User: What surface does this 69-residue minibinder cover on its target, a YchJ-like middle NTF2-like domain-containing protein from Bacteroidota?

Target: METELCRCCSGLKYVDCCKSYHQLQADAKTPEALMRSRYCAYALHLADYIVLTTHPNLRHLHQKETILAWAKANSWLKLEICAAENNIVEFKAYYLHQNSMQVHHERSTFLVYKQKWFYLDGEYF

Starting binder: MDLERFAEALQRAMQMPPPAFAEILYLKERDPGLSAEELKRRAGRKFRRNPERQREFEEAFAELWREYQ

In silico complex, binder last:
């Protein structure tokens, strides 16, 4: 556990990367850091973190139970950050769904609310 | 209609991570008079970079909309 690489594919150990965000001891300082922490949360089945890091105005539209079921239904393989600039992150998430390789390619928008970054929405390729 | 369940069904049909279609709920909350066609058009913009997926979305939307009326 203490020596495992972070599932976000940053190359850092989990304890030096996403753990502090998941424990709510630090806030992600960039959209990329937030996106990495959210991918890692999917891989670790931390559905509360996904809800919490969704923009407050949209949060009520997202069901924790649905997010958890989705996270558990997939085997999370890799995250690739294609571009990160300003409030936009383009990424590819690789996972197995029912033993079939899937690639989720998204261009996500993030917004600041009360001095914290939140996920807003995305466009899909 | 139960728009939340509609959006969840659409998300599953499109094999996308939640909350892929929360925008649909948001649009209807802000403008309850939006027609199904207008809602489909606006929500479908997220697929504008992939025409095949956009066609798939439009078919799934139409089928599920009839089912959840």
């Amino acid at each position: 556990m203490e020596t495992e690489l972070c599932r976000c594919c940053s190359g850092l150990k989990y304890v030096d990367c996403c753990k502090s965000y998941h424990q709510l001891q630090a806030d992600a300082k960039t959209p990329e850091a937030l996106m990495r922490s959210r991918y890692c949360a999917y891989a670790l089945h931390l559905a509360d973190y996904i809800v919490l890091t969704t923009h407050p105005n949209l949060r009520h539209l997202h069901q924790k139970e649905t997010i958890l079921a989705w996270a558990k239904a997939n085997s999370w393989l890799k995250l690739e950050i294609c571009a990160a600039e300003n409030n936009i992150v383009e990424f590819k998430a690789y996972y197995l769904h029912q033993n079939s390789m899937q690639v989720h390619h998204e261009r996500s928008t993030f917004l600041v609310y009360k001095q914290k970054w939140f996920y807003l929405d995305g466009e899909y390729f | 209609m139960d728009l939340e369940r509609f959006a969840e069904a659409l998300q599953r049909a499109m094999q996308m991570p939640p909350p892929a279609f929360a925008e649909i709920l948001y649009l209807k909350e802000r403008d309850p008079g939006l027609s199904a066609e207008e809602l489909k058009r606006r929500a479908g913009r997220k697929f504008r970079r992939n025409p095949e997926r956009q066609r798939e979305f439009e078919e799934a939307f139409a089928e599920l909309w009839r089912e959840y009326q």

Reply: It covers a largely helical patch, including target Leu61, Gln63 and Trp70, and the target's last strand and tail, Glu123 to Phe125. The binder's first two helices and the proline-rich loop between them meet the helical patch, while binder residues 46 to 50 follow the strand. All structures and outcomes here are computed, not measured.

User: The first trial changes binder Ala20 to Gln and Phe47 to Leu. What happens?

Reply: Predicted binding is about the same, so the starting design remains the baseline. Gln20 rests against target Tyr124, which alanine only grazes. Leu47 keeps phenylalanine's contact with that ring, suggesting that position 47 need not be aromatic.

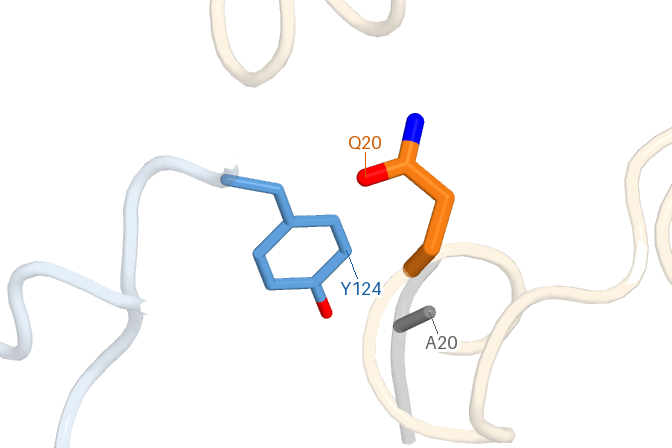
Ala20 to Gln beside target Tyr124, with the old side chain gray, the new one orange and the target blue. Only one of the repeated predictions is pictured each time, with dashes for its possible hydrogen bonds; a bond that most other predictions lack is treated as absent in the text.

User: What about Tyr26 to Val with Phe47 to Asp?

Reply: This is a far poorer predicted binder. In the baseline, Tyr26 covers target Leu58 and Leu61, and Phe47 meets target Tyr124. The variant cannot be placed reliably, so lost hydrophobic packing is only a plausible explanation.

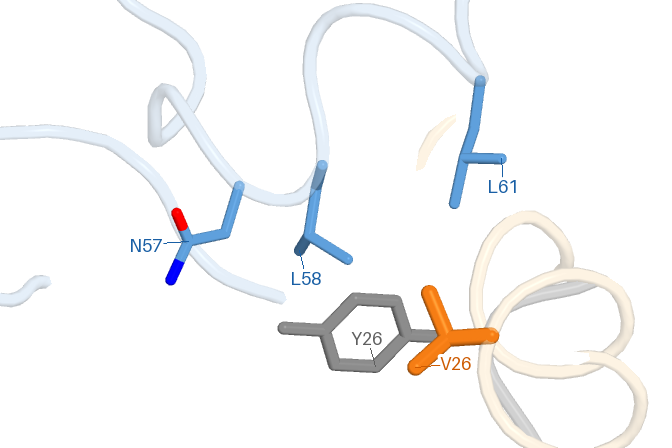
Tyr26 to Val, overlaid on the earlier pose, near target Asn57, Leu58 and Leu61.

User: And Glu4 to Arg with Ala7 to Val, in the first helix?

Reply: The pair gives a far better predicted binder and becomes the baseline. Glu4 hydrogen-bonds to target Gln63, whereas the longer Arg4 lies against it and donates a hydrogen bond to the target's Leu61 backbone. Binder Ala20 also gains a backbone hydrogen bond to target Tyr124. Neither residue at position 7 makes lasting contact, though valine may contribute indirectly.

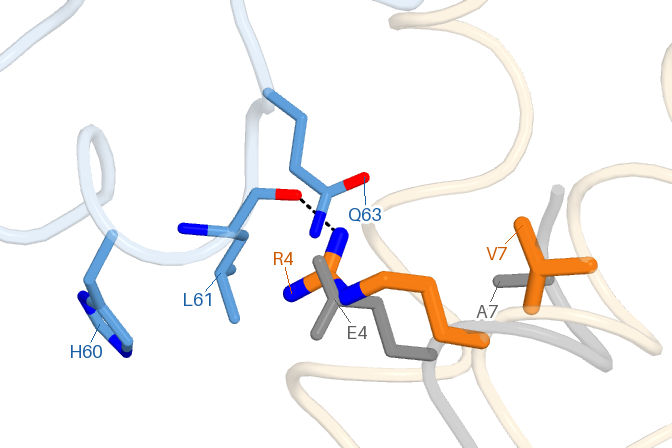
Glu4 to Arg and Ala7 to Val, with target His60, Leu61 and Gln63.

User: How does Arg4 to Glu fare alongside Glu63 to Arg in the binder's fourth helix?

Reply: It is a poorer predicted binder. Glu4 gives up arginine's contacts with target Leu61 and Gln63. Binder position 63 has no stable target contact either way, making the reversal at position 4 the likelier cause.

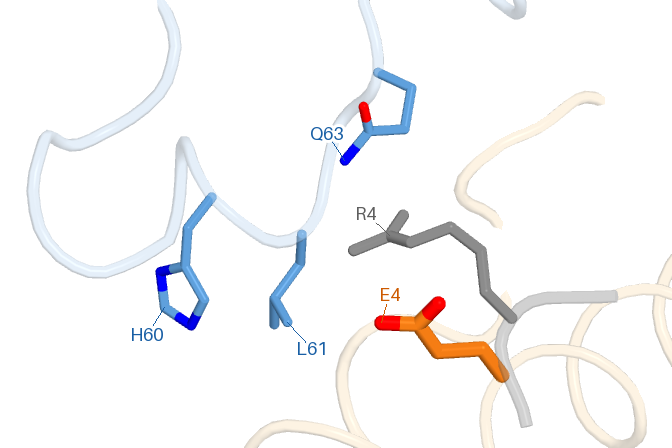
Arg4 to Glu near target His60, Leu61 and Gln63.

User: What follows from Gln11 to Leu, Pro19 to Ala and Ala22 to Glu?

Reply: Predicted binding hardly changes, and the baseline stays. Leu11 loses faint contacts with target Thr66 and Trp70, and Ala19 loosens proline's contact with target His62. Glu22 sits more fully against target Leu61 and His62 than alanine does, perhaps compensating.

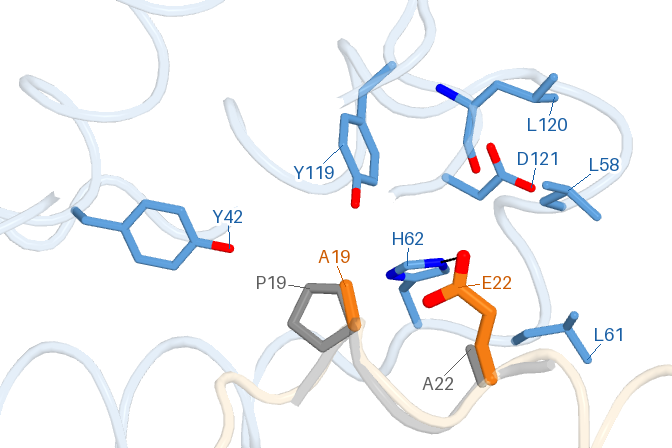
Ala22 to Glu and Pro19 to Ala, with target residues including Leu61, His62 and Tyr119.

User: What about Arg4 to His and Met16 to Ser?

Reply: Together they make a far poorer predicted binder. His4 lacks the hydrogen bond to the target's Leu61 backbone and only skims target Gln63. In the loop, Ser16 keeps methionine's contact with target Tyr124 but loses His104. Shorter reach at either position may matter.

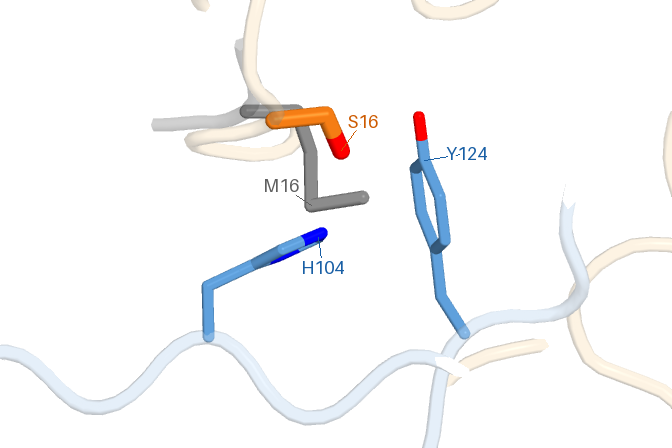
Met16 to Ser beside target His104 and Tyr124.

User: And Arg4 to Gln with Glu23 to Arg?

Reply: This is a better predicted binder, and both substitutions enter the baseline. Gln4 still lies against target Gln63, without arginine's backbone bond. In the second helix, Glu23 has no lasting contact, while Arg23 just reaches target Asp121. A positive charge near that acid may help, though the contacts alone explain little.

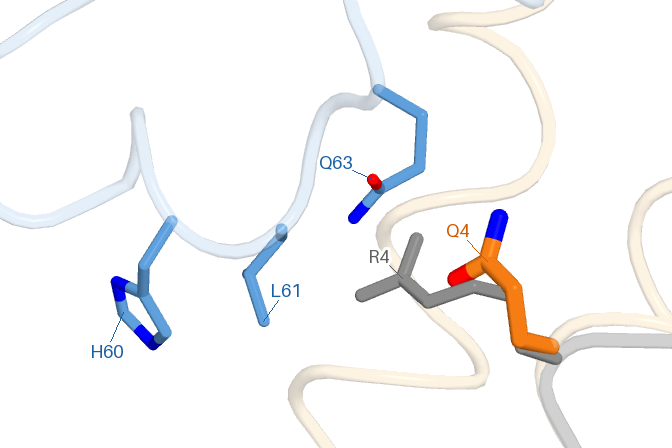
Arg4 to Gln near target His60, Leu61 and Gln63.

User: What do Met16 to Arg, Leu25 to Phe and Arg49 to Lys do?

Reply: They yield a far poorer predicted binder. Lys49 loses arginine's salt bridge to target Glu123 yet stays near the positive target Arg107. Phe25 makes less contact with target Leu61 than leucine does, and Arg16 puts a charged residue against target Tyr124 in place of methionine. Any of these could contribute.

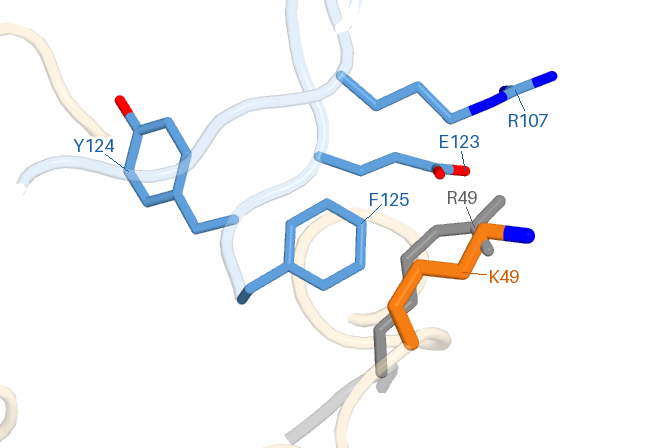
Arg49 to Lys among target Arg107, Glu123, Tyr124 and Phe125.

User: How about Glu8 to Lys, Gln11 to Ile and Arg48 to Tyr?

Reply: The result is a poorer predicted binder. Tyr48 replaces a salt bridge to target Glu123 with a hydrogen bond and packing, so lost charge pairing is a possible cause. Position 8 shifts its hydrogen bond from target Thr66 to Gln63, while position 11 remains marginal.

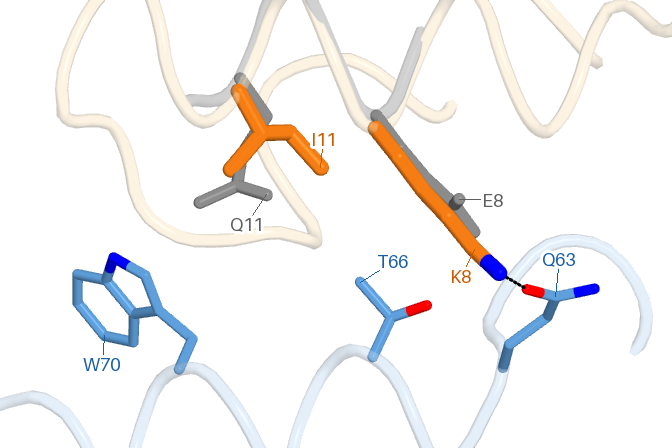
Glu8 to Lys and Gln11 to Ile, with target Gln63, Thr66 and Trp70.

User: What happens with Gln4 to Arg, Pro19 to His and Ala22 to Val?

Reply: That design is a better predicted binder and becomes the baseline. Arg4 regains its bond to the target's Leu61 backbone. His19 leaves proline's place against target His62 to lie on Tyr119 and hydrogen-bond to Glu106, which proline's side chain cannot do. Val22 fits against target Leu61 and His62, which alanine scarcely reaches. Their individual shares are unresolved.

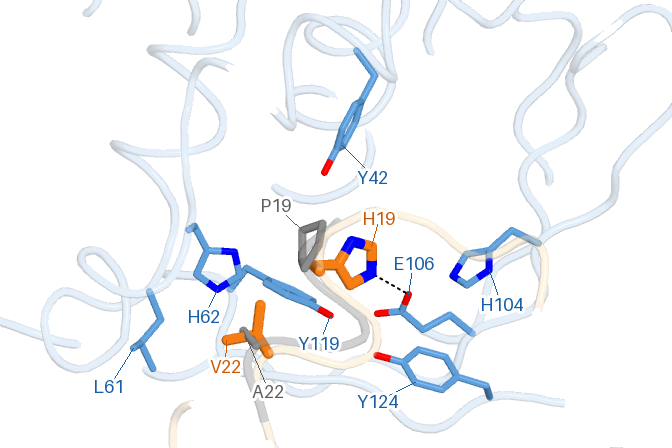
Pro19 to His and Ala22 to Val, with target residues including Leu61, His62, Glu106 and Tyr119.

User: And Glu8 to Arg, Leu25 to Phe and Phe47 to Ser?

Reply: This trial gives a far poorer predicted binder. Ser47 meets target Phe125 instead of Tyr124, and binder Arg4 and Ala20 lose their hydrogen bonds. Phe25 gains contact with target Leu61, and position 8 stays peripheral. Removing the hydrophobic side chain at 47 may unsettle the wider interface.

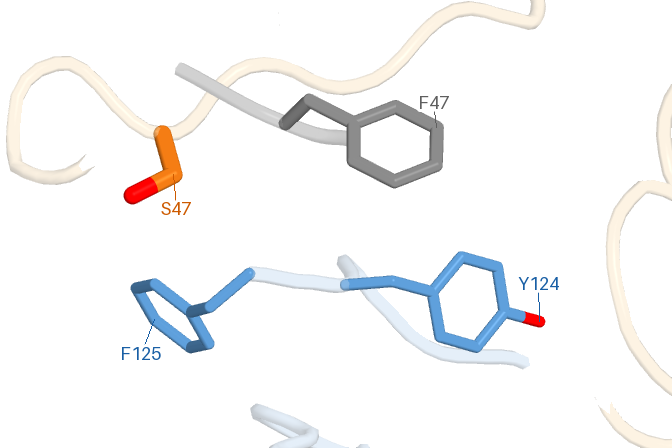
Phe47 to Ser near target Tyr124 and Phe125, with the old binder overlaid on the new pose.

User: What about Pro17 to Thr with Ala20 to Trp?

Reply: It is a far poorer predicted binder. Thr17 keeps proline's contact with target Trp70 but loses His104. Trp20 touches target His104 and Tyr124, yet lacks alanine's backbone hydrogen bond to Tyr124. A looser loop or the bulky indole could be responsible.

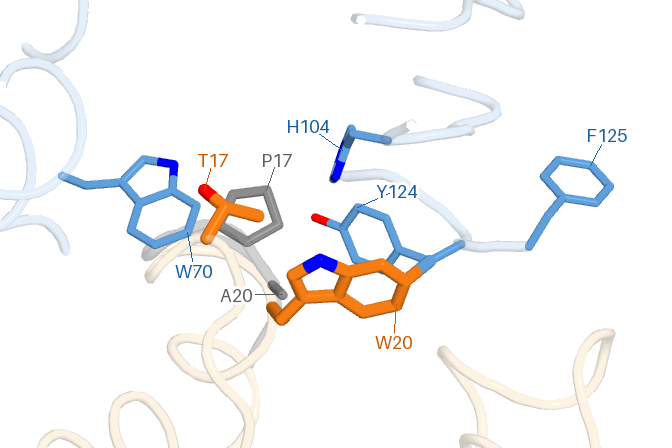
Ala20 to Trp and Pro17 to Thr, with target Trp70, His104, Tyr124 and Phe125.

User: How do Lys46 to Thr and Phe47 to Arg fare, in the third helix?

Reply: They produce a far poorer predicted binder. Lys46 forms a salt bridge with target Asp121 and hydrogen-bonds to the target backbone at Gly122 and Tyr124, whereas Thr46 merely touches Tyr124. Position 47 trades packing on Tyr124 for that backbone pairing and brings its new charge near target Arg107. Binder Arg48 also loses its salt bridge, suggesting a shift along the strand.

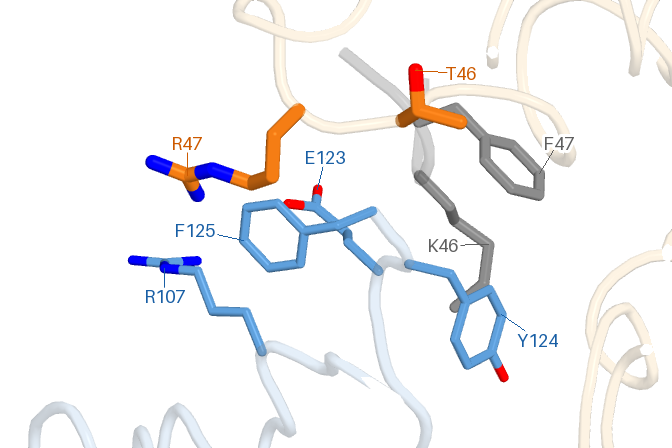
Lys46 to Thr and Phe47 to Arg near target Arg107 and Glu123 to Phe125, with the old binder overlaid on the new pose.

User: And Arg4 to Asn, Tyr26 to Gly and Arg48 to Val?

Reply: The variant is a poorer predicted binder. Asn4 loses the backbone bond to target Leu61, and Gly26 removes the ring covering target Leu58 and Leu61. Val48 gains packing and a backbone bond along the strand but forfeits the salt bridge to target Glu123. The losses apparently outweigh those gains.

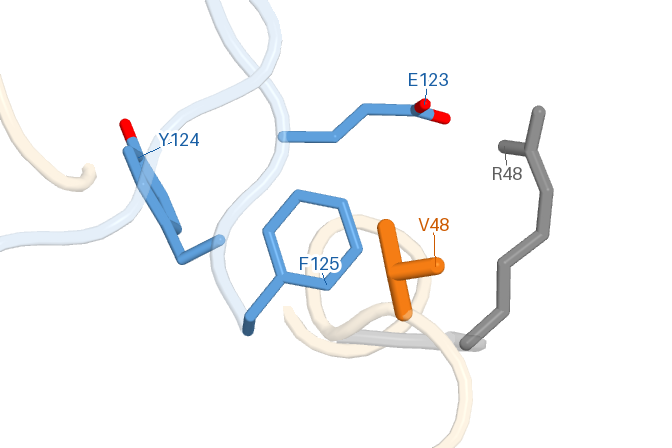
Arg48 to Val beside target Glu123, Tyr124 and Phe125.

User: What comes of Val22 to Ser, Arg53 to Lys and Glu59 to Arg?

Reply: It is a comparable predicted binder, so the baseline holds. Ser22 loosens valine's contact with target Leu61 and His62, suggesting that this packing is dispensable. In the fourth helix, Lys53 preserves arginine's packing and hydrogen bond at target Phe125, and position 59 stays off the interface.

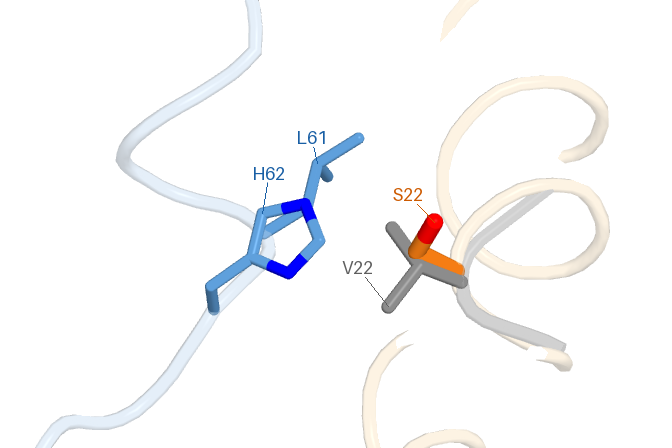
Val22 to Ser beside target Leu61 and His62.

User: What about Glu8 to Leu and Glu29 to Asn?

Reply: Predicted binding is about level, and neither is kept. Position 8 remains at the fringe, near target Thr66. Asn29 loses glutamate's hydrogen bond to target His60, which is either minor or offset by changes such as binder His19 bonding to target Tyr119.

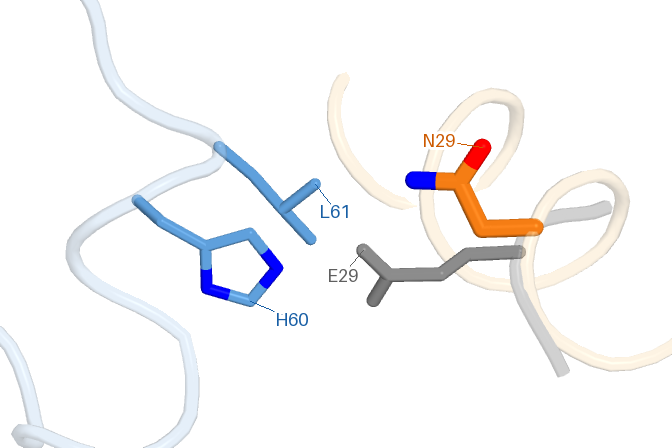
Glu29 to Asn near target His60 and Leu61.

User: And Arg23 to Ala with Arg53 to Glu?

Reply: That makes a poorer predicted binder. Arg53 lies against target Phe125 and hydrogen-bonds to its backbone, while Glu53, whose carboxylate cannot donate such a bond, loses contact. Ala23 still grazes target Asp121 but offers no complementary charge. Either loss could matter.

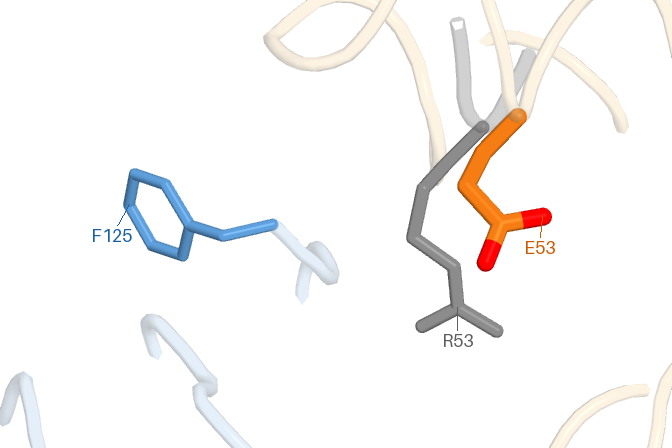
Arg53 to Glu beside target Phe125.

User: Which design comes out best, and what does this target want?

Reply: The best is the tenth trial's design, a far better predicted binder than the start. It carries Glu4 to Arg, Ala7 to Val, Pro19 to His, Ala22 to Val and Glu23 to Arg.

Final binder: MDLRRFVEALQRAMQMPPHAFVRILYLKERDPGLSAEELKRRAGRKFRRNPERQREFEEAFAELWREYQ

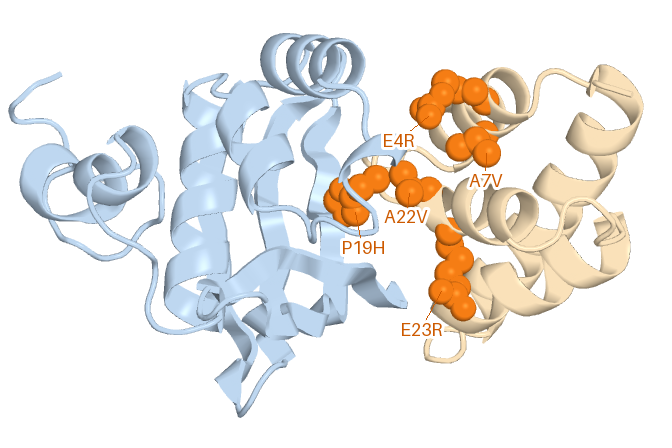
The final complex, with the target pale blue, the binder pale orange and side chains that differ from the start as orange spheres.

Since substitutions come in groups, preferences at single positions are inferences. Along the target's last strand, the predictions favor backbone pairing supported by positive side chains: binder Lys46 for target Asp121, binder Arg48 and Arg49 for target Glu123, and Arg or Lys at binder position 53 for target Phe125. Against target Tyr124 they favor hydrophobic residues, with Met at binder position 16 and Phe or Leu at 47.

On the helical patch, they favor binder Tyr26 over target Leu58 and Leu61, and binder Pro17 and Pro18 against target Trp70. Binder position 4 suits a long hydrogen-bond donor, Arg or possibly Gln, and binder His19 adds a polar link to target Glu106. Binder positions 22 and 29 appear more tolerant.

Designs fare worse in the predictions when they put polar or charged residues at binder positions 16 or 47, add bulky rings at 20 or 25, shrink Tyr26, or give up the salt bridges to the target's acidic strand.